# Side-chain swaps in a nanobody against a Bacteroides Fic protein

The target was a Fic family protein from Bacteroides, possibly a single domain of it: MVEKEHLSTTQVENLIAVIGENTYSVTEMMEKLQLNNRRYFTKEYLKIAVTEGQVEPIYPESPNHPRQKYRLTDKGKGLLQ

The starting binder was a nanobody: QVQLVETGGGLVQAGGSLRLSCVASGGTSSIFNMGWFRQAPGKERDFVAGIFWRSGATYYQDSVKGRFTISRDNAKNTVYLQMNSLKPEDTAVYYCKAKVFVSSTGLDLYDVWGRGTLVTVSS

Here is the predicted structure of the unmutated complex.
């Protein structure tokens, strides 16, 4: 049995659960996860969830948009239901 | 195959509390998450609360946040829904649901449902 066959890490599971049906900035997500280190959050949570197609930015054409926020994709929402 | 049995439903006055239990049996190592849905008369079945089996992370529909708490007892393969500050709008049949892996090598999930337990909240 290969443990790596699971859909997401526990960090990504926590992120998906925190976002739910909401749309949050990086700061808001980090606050709800009680994380202080933005680089760590981006690497271990956000970038993985976006790459796996579970989380998406609301301004996908402007990655560095100053008011960027994130929400669950349909794939991400499916994991909650 | 995974089987789910709910208990704990009943009649309660508004403002009261109930605790629902859902016991999972058969193939429980394959469970991805578990949760609760509810269906009021004449309405669609709606999500209430869920928990990831591995991480224990919980998530809730907004209308129940702060009033309902989902938890698990890994040793008993049991998920609980503690319902506090109950309102007549919470009256529904409550269903336990699990998402379960089809096989150990795939990523496909299928749903398993319990039979439901009736919760009636009187005004």

The site joined the target's N-terminal loop and the helix carrying T10, E13, N14 and A17 to its C-terminal stretch, G78 to Q81. Numbering is sequential along each chain, with no antibody scheme. All structures and effects on binding were computed by a structure prediction model, not measured.

Every swap was in the binder, and each mutant was compared with its parent, the best design up to that point. Swaps came in pairs, so neither could be judged alone.

## CDR2 and CDR3 around the site

T105I/L109Y changed CDR3, where T105 had no stable contact and L109 grazed target L7 and L79. In this binder, the pair was predicted to impair binding. The mutant could not be placed reliably; perhaps tyrosine crowded the leucines.

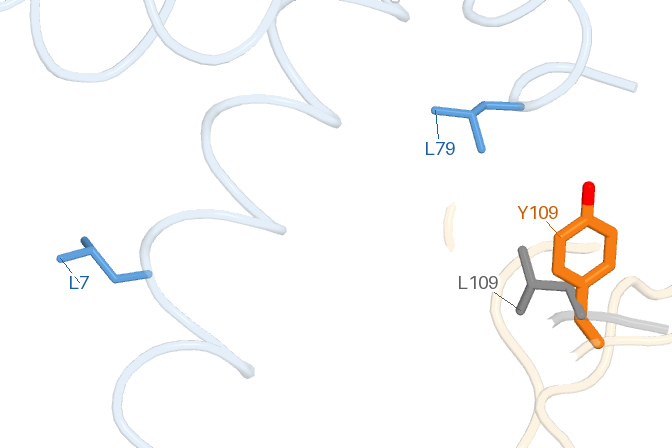
L109Y with target L7 and L79; in all close-ups, old side chains are gray, new ones orange and target residues blue. The close-ups each come from a single predicted structure, whose polar contacts are dashed; the text counts only contacts that most of the models share.

F52R/K99L replaced a CDR2 ring lying against target E13 and L80, and a CDR3 lysine hydrogen-bonded to the backbone of target Q81. Against the parent, this was predicted to make a poorer binder. The pose became uncertain. Arginine probably suited L80 poorly, and leucine's side chain cannot donate a hydrogen bond.

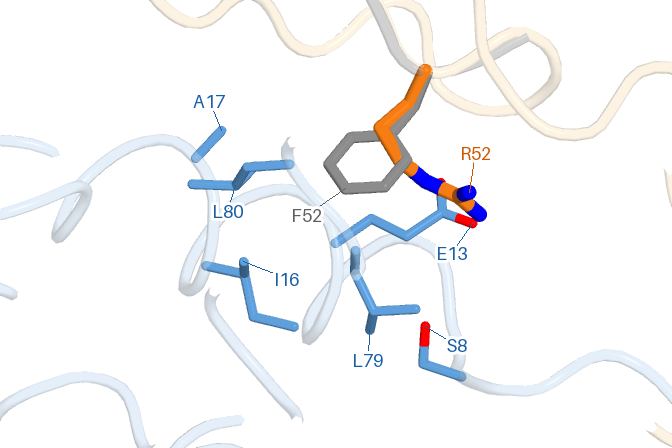
F52R with target E13, I16, L79 and L80.

S55R/L109R altered L109 again, along with a CDR2 serine that touched target T10 and hydrogen-bonded to E13. In this mutant, the modelled interaction was weakened. No dependable pose emerged. Arginine can pair with glutamate, but may have been too long here.

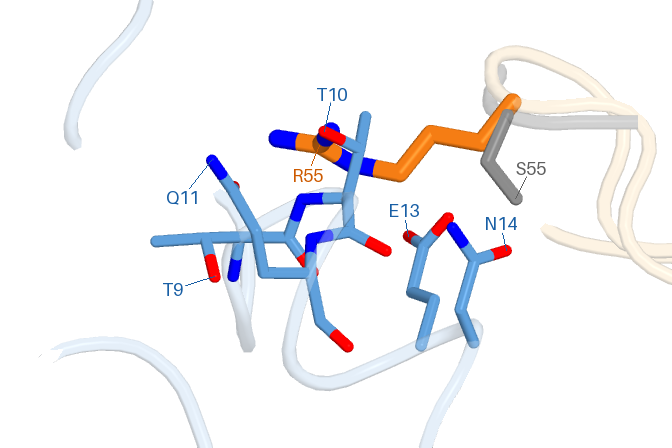
S55R with target T10, E13 and N14.

R54Y/K99G removed two positive charges: R54 in CDR2 brushed target H6, S8 to T10 and E13, while K99 held Q81. With both swaps, binding was expected to weaken. Placement was unreliable, plausibly because both donors were lost.

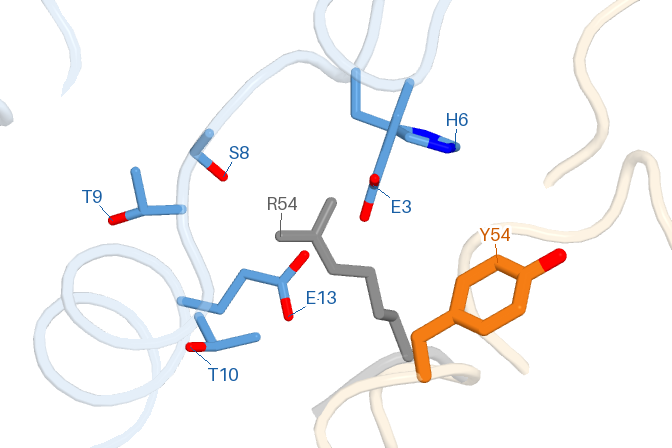
R54Y with target H6, S8, T10 and E13.

## CDR1 and CDR2 near target A17 and L79

M34V/T58L changed a CDR1 methionine with no lasting target contact and a CDR2 threonine that skimmed target A17. The predicted effect was an improvement, and this mutant became the parent. V34 and L58 added no contacts, and binder K99 stopped packing against Q81, so the contacts did not explain the gain.

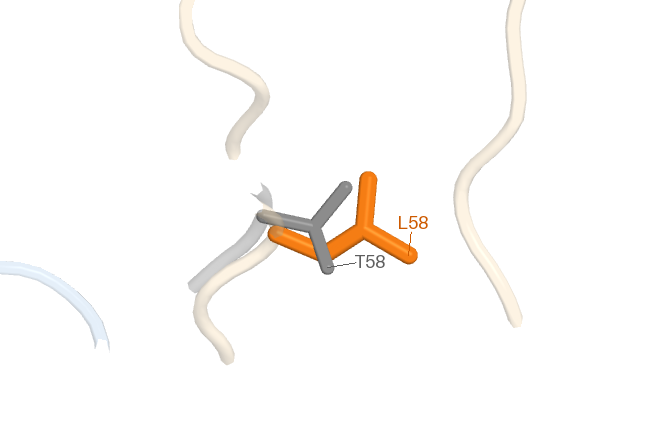
T58L, with no target residue near enough to draw.

R54S/Y59F changed two CDR2 residues. R54 now lay against target S8 and T10, hydrogen-bonding to the S8 backbone, and Y59 covered target A17 and L80. When these swaps entered the parent, modelled binding was greatly weakened. The pose was unresolved; serine probably lacked arginine's reach.

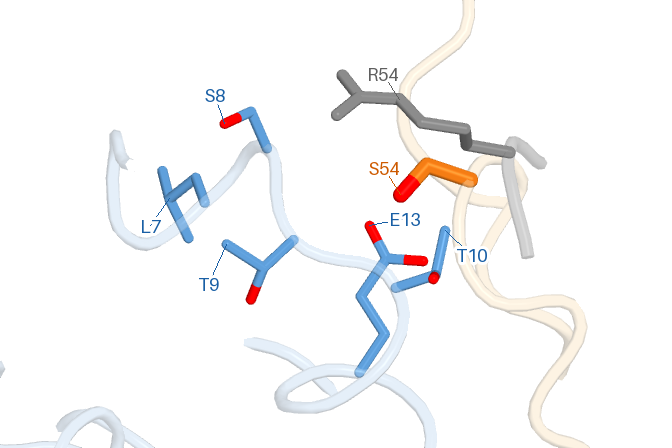
R54S with target S8, T10 and E13.

F32Y/F101Y added hydroxyls to a CDR1 ring touching target L7 and L79 and a CDR3 ring touching L7. In this binder, the pair was predicted to improve binding, and it was carried forward. Y32 rested on L79 and Y101 on L7. No new hydrogen bond appeared, but tyrosine may have suited leucines bordered by polar groups.

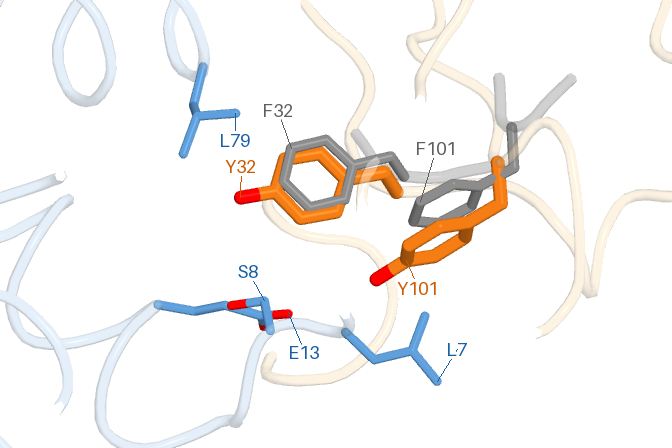
F32Y and F101Y with target L7, S8, E13 and L79.

S55F/Y59H replaced the serine bonded to target E13 and the tyrosine over A17 and L80. Against the parent, this was predicted to make a far poorer binder. The pose shifted: F55 met target N14 and L33, and H59 kept only L80. Binder Y32 and N33 gained backbone bonds, but F52 left E13 and R54 left S8 and T10. The bulk at 55 may have displaced CDR2.

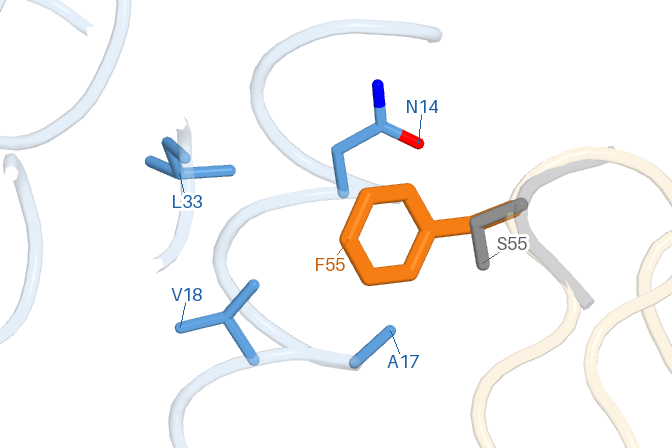
S55F with target N14, A17, V18 and L33.

## CDR3 and the target's two ends

S55K/G106Y enlarged the same serine and a CDR3 glycine lightly touching target E3, H6 and L7. In this mutant, the computed interaction was much weaker. No convincing pose was found, perhaps because neither position had room.

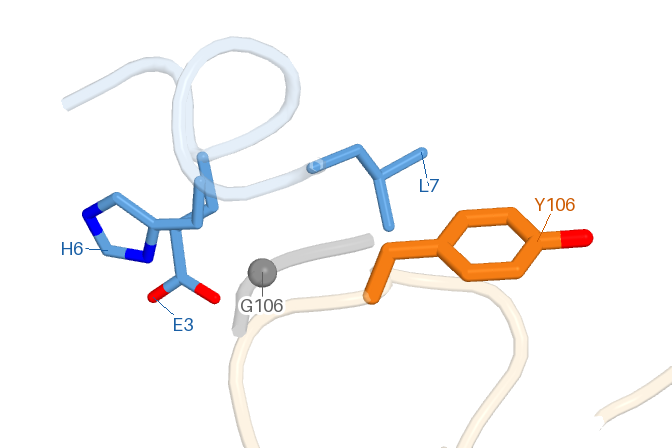
G106Y with target E3, H6 and L7.

K97L/K99H replaced two CDR3 lysines, K97 bonded to the target Q81 backbone and K99 now resting on target L79. With both swaps, binding was expected to weaken sharply. The model could not settle on a pose. Long, charged donors probably suited the exposed oxygens at the target's C-terminus.

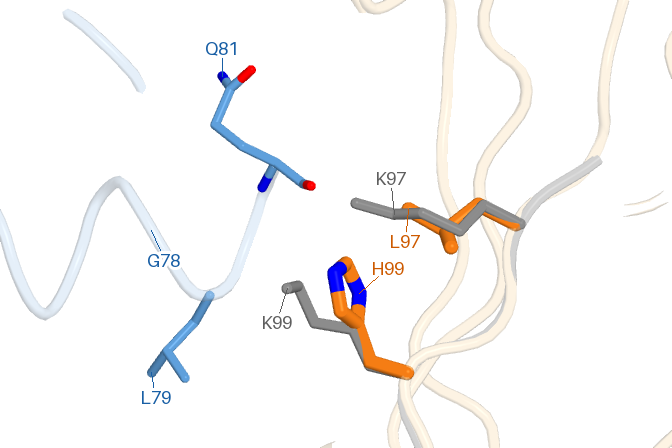
K97L and K99H with target G78, L79 and Q81.

Y32W/L107D changed the ring on target L79 and a CDR3 leucine that touched target H6 and L79, bonding backbone to backbone with H6. The predicted effect was a large reduction. W32 reached L7 and E13 and bonded to the L79 backbone, while D107 touched only L7. Gains elsewhere apparently could not offset losing leucine's fit and K99's contact with L79.

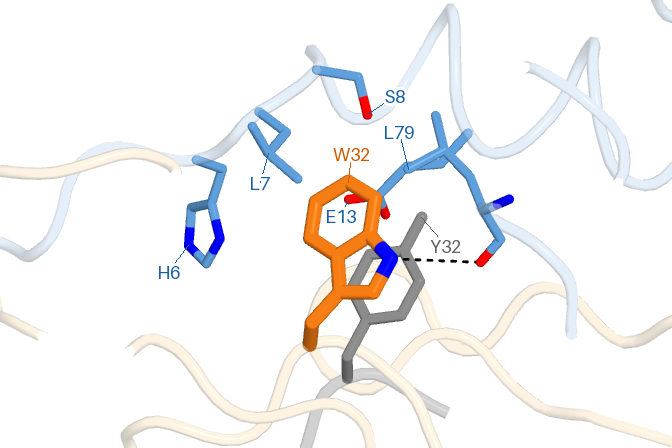
Y32W with target L7, E13 and L79.

## CDR2 along the helix

S55G/Y110A trimmed the serine touching target T10 and E13, and a CDR3 tyrosine with no consistent contact. When these swaps entered the parent, modelled binding was improved, and both were kept. G55 only grazed T10 and E13, and A110 made no steady contact. The serine's hydrogen bonds were thus dispensable here; glycine may have eased the CDR2 turn.

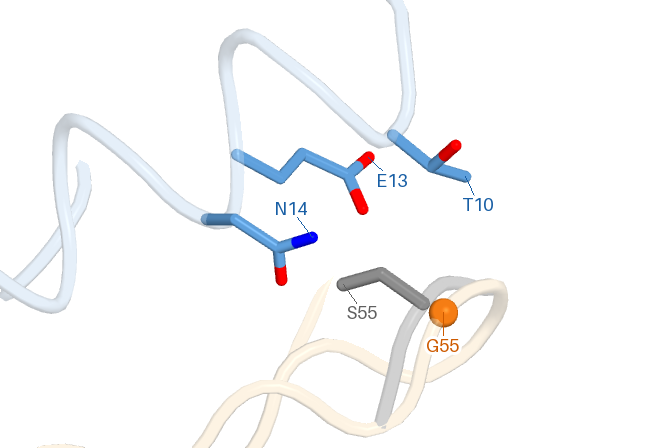
S55G with target T10, E13 and N14.

L58M/Y59F changed the leucine skimming target A17 and the tyrosine covering A17 and L80. In this binder, the pair was predicted to impair binding. Both new residues kept those contacts, and binder F47 and K99 gained packing on Q81. The contacts left the decline unexplained, though the missing hydroxyl may have mattered.

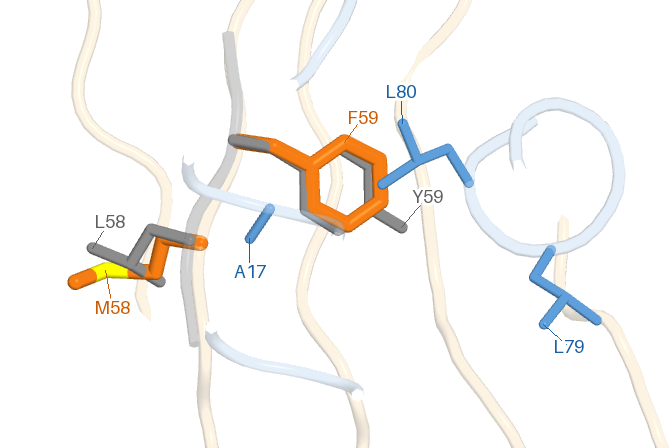
L58M and Y59F with target A17, L79 and L80.

Y59T/Y101L removed that same ring and Y101, which now lay along target K4, H6 and L7 and bonded to the L7 backbone. Against the parent, this was predicted to make a much poorer binder. T59 kept A17 and L80 and bonded to the A17 backbone, but L101 had no stable contact. Losing the hold on the N-terminal loop plausibly outweighed gains elsewhere.

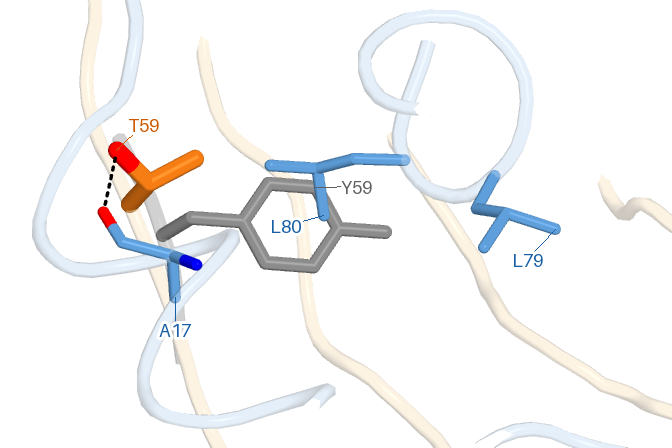
Y59T with target A17, L79 and L80.

## The loops around target L7 and L79

Y32N/K97R altered the ring spanning target L7 and L79 and the lysine bonded to Q81. In this mutant, the modelled interaction was greatly weakened. N32 merely brushed target E13 and L79, and R97 bonded to the L80 backbone instead. Asparagine was probably too small and polar to cover the leucines.

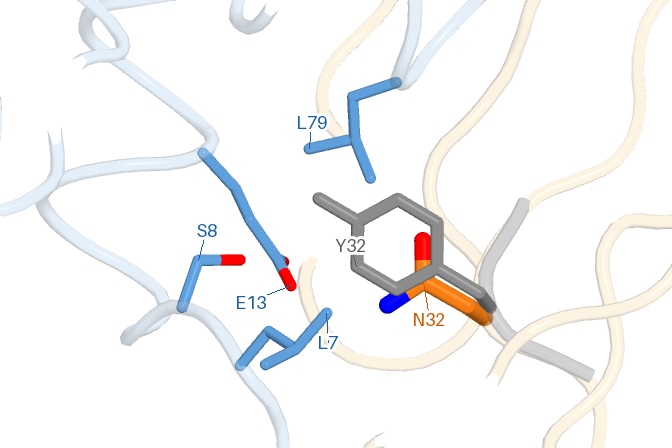
Y32N with target L7, E13 and L79.

G55N/L107I changed the glycine near target T10 and E13 and the leucine now lying along target E5, H6 and L7. With both swaps, binding was expected to fall steeply. The pose was uncertain. Asparagine may have crowded the helix, or isoleucine's branching disturbed CDR3.

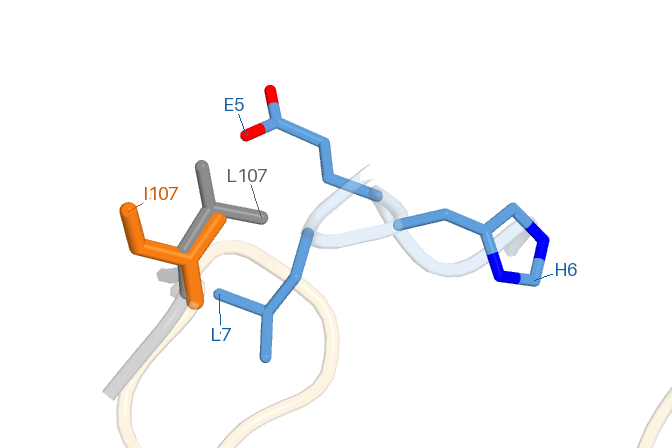
L107I with target E5, H6 and L7.

G55T/L107R revisited those two residues and their contacts. The predicted effect was a large reduction. Again no reliable placement emerged, consistent with little room at 55, a preference for leucine at 107, or both.

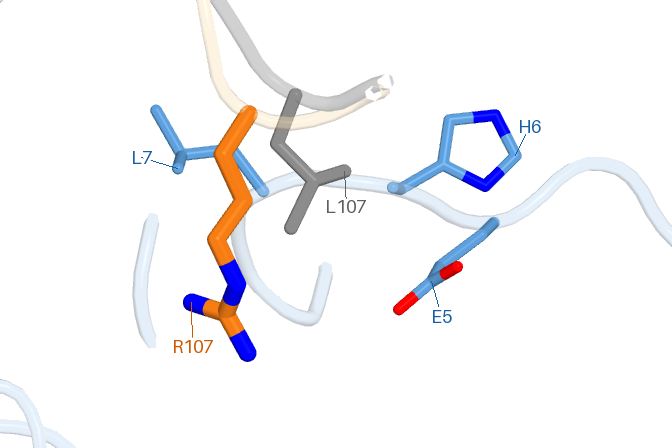
L107R with target E5, H6 and L7.

F52K/L109W replaced the ring on target E13 and L80 and the leucine grazing L7 and L79. When these swaps entered the parent, modelled binding was severely weakened. No trustworthy pose remained. Lysine likely covered L80 poorly, and tryptophan may have been too bulky.

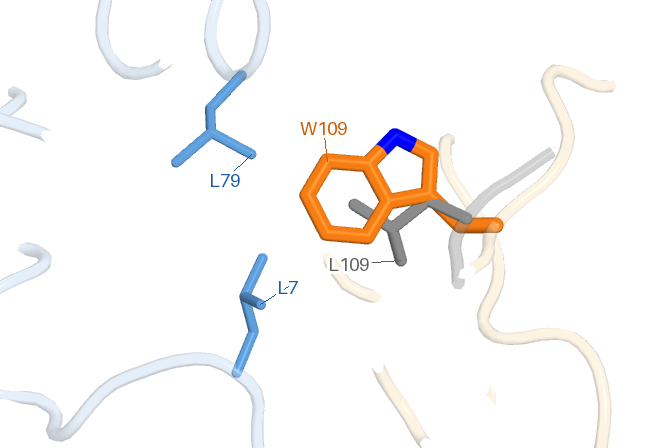
L109W with target L7 and L79.

## The whole interface

The best design carried F32Y/M34V/S55G/T58L/F101Y/Y110A. Its predicted binding was far better than the start's, and its interface was modelled with confidence: QVQLVETGGGLVQAGGSLRLSCVASGGTSSIYNVGWFRQAPGKERDFVAGIFWRGGALYYQDSVKGRFTISRDNAKNTVYLQMNSLKPEDTAVYYCKAKVYVSSTGLDLADVWGRGTLVTVSS

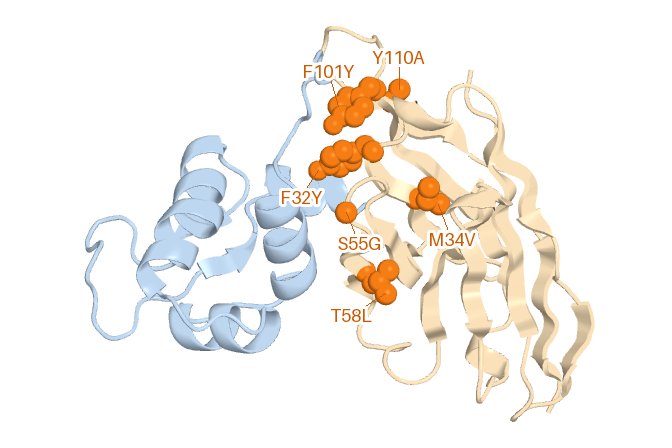
The final complex, with the target pale blue, the binder pale orange and side chains differing from the start as orange spheres.

The predictions favored aromatic cover for the target's leucines: binder Y32 on L7 and L79, F52 on L80 and E13, and Y59 on L80 and A17. Binder Y101 and L107 lined the target's N-terminal loop.

Around this core, they favored hydrogen-bond donors. Binder R54 bonded to target H6 and the S8 backbone and formed a salt bridge with E13. Binder N33, K97 and K99 bonded to the backbones of target L79, Q81 and G78, respectively. Q81 ended the modelled chain, so its contacts could differ in a longer protein.

Within the limits of paired swaps, the predictions favored glycine at binder position 55 and argued against anything larger than serine there. They also disfavored positive charge at 52, bulkier residues at 109, tryptophan or asparagine at 32, and replacing R54, Y59, K97, K99 or L107.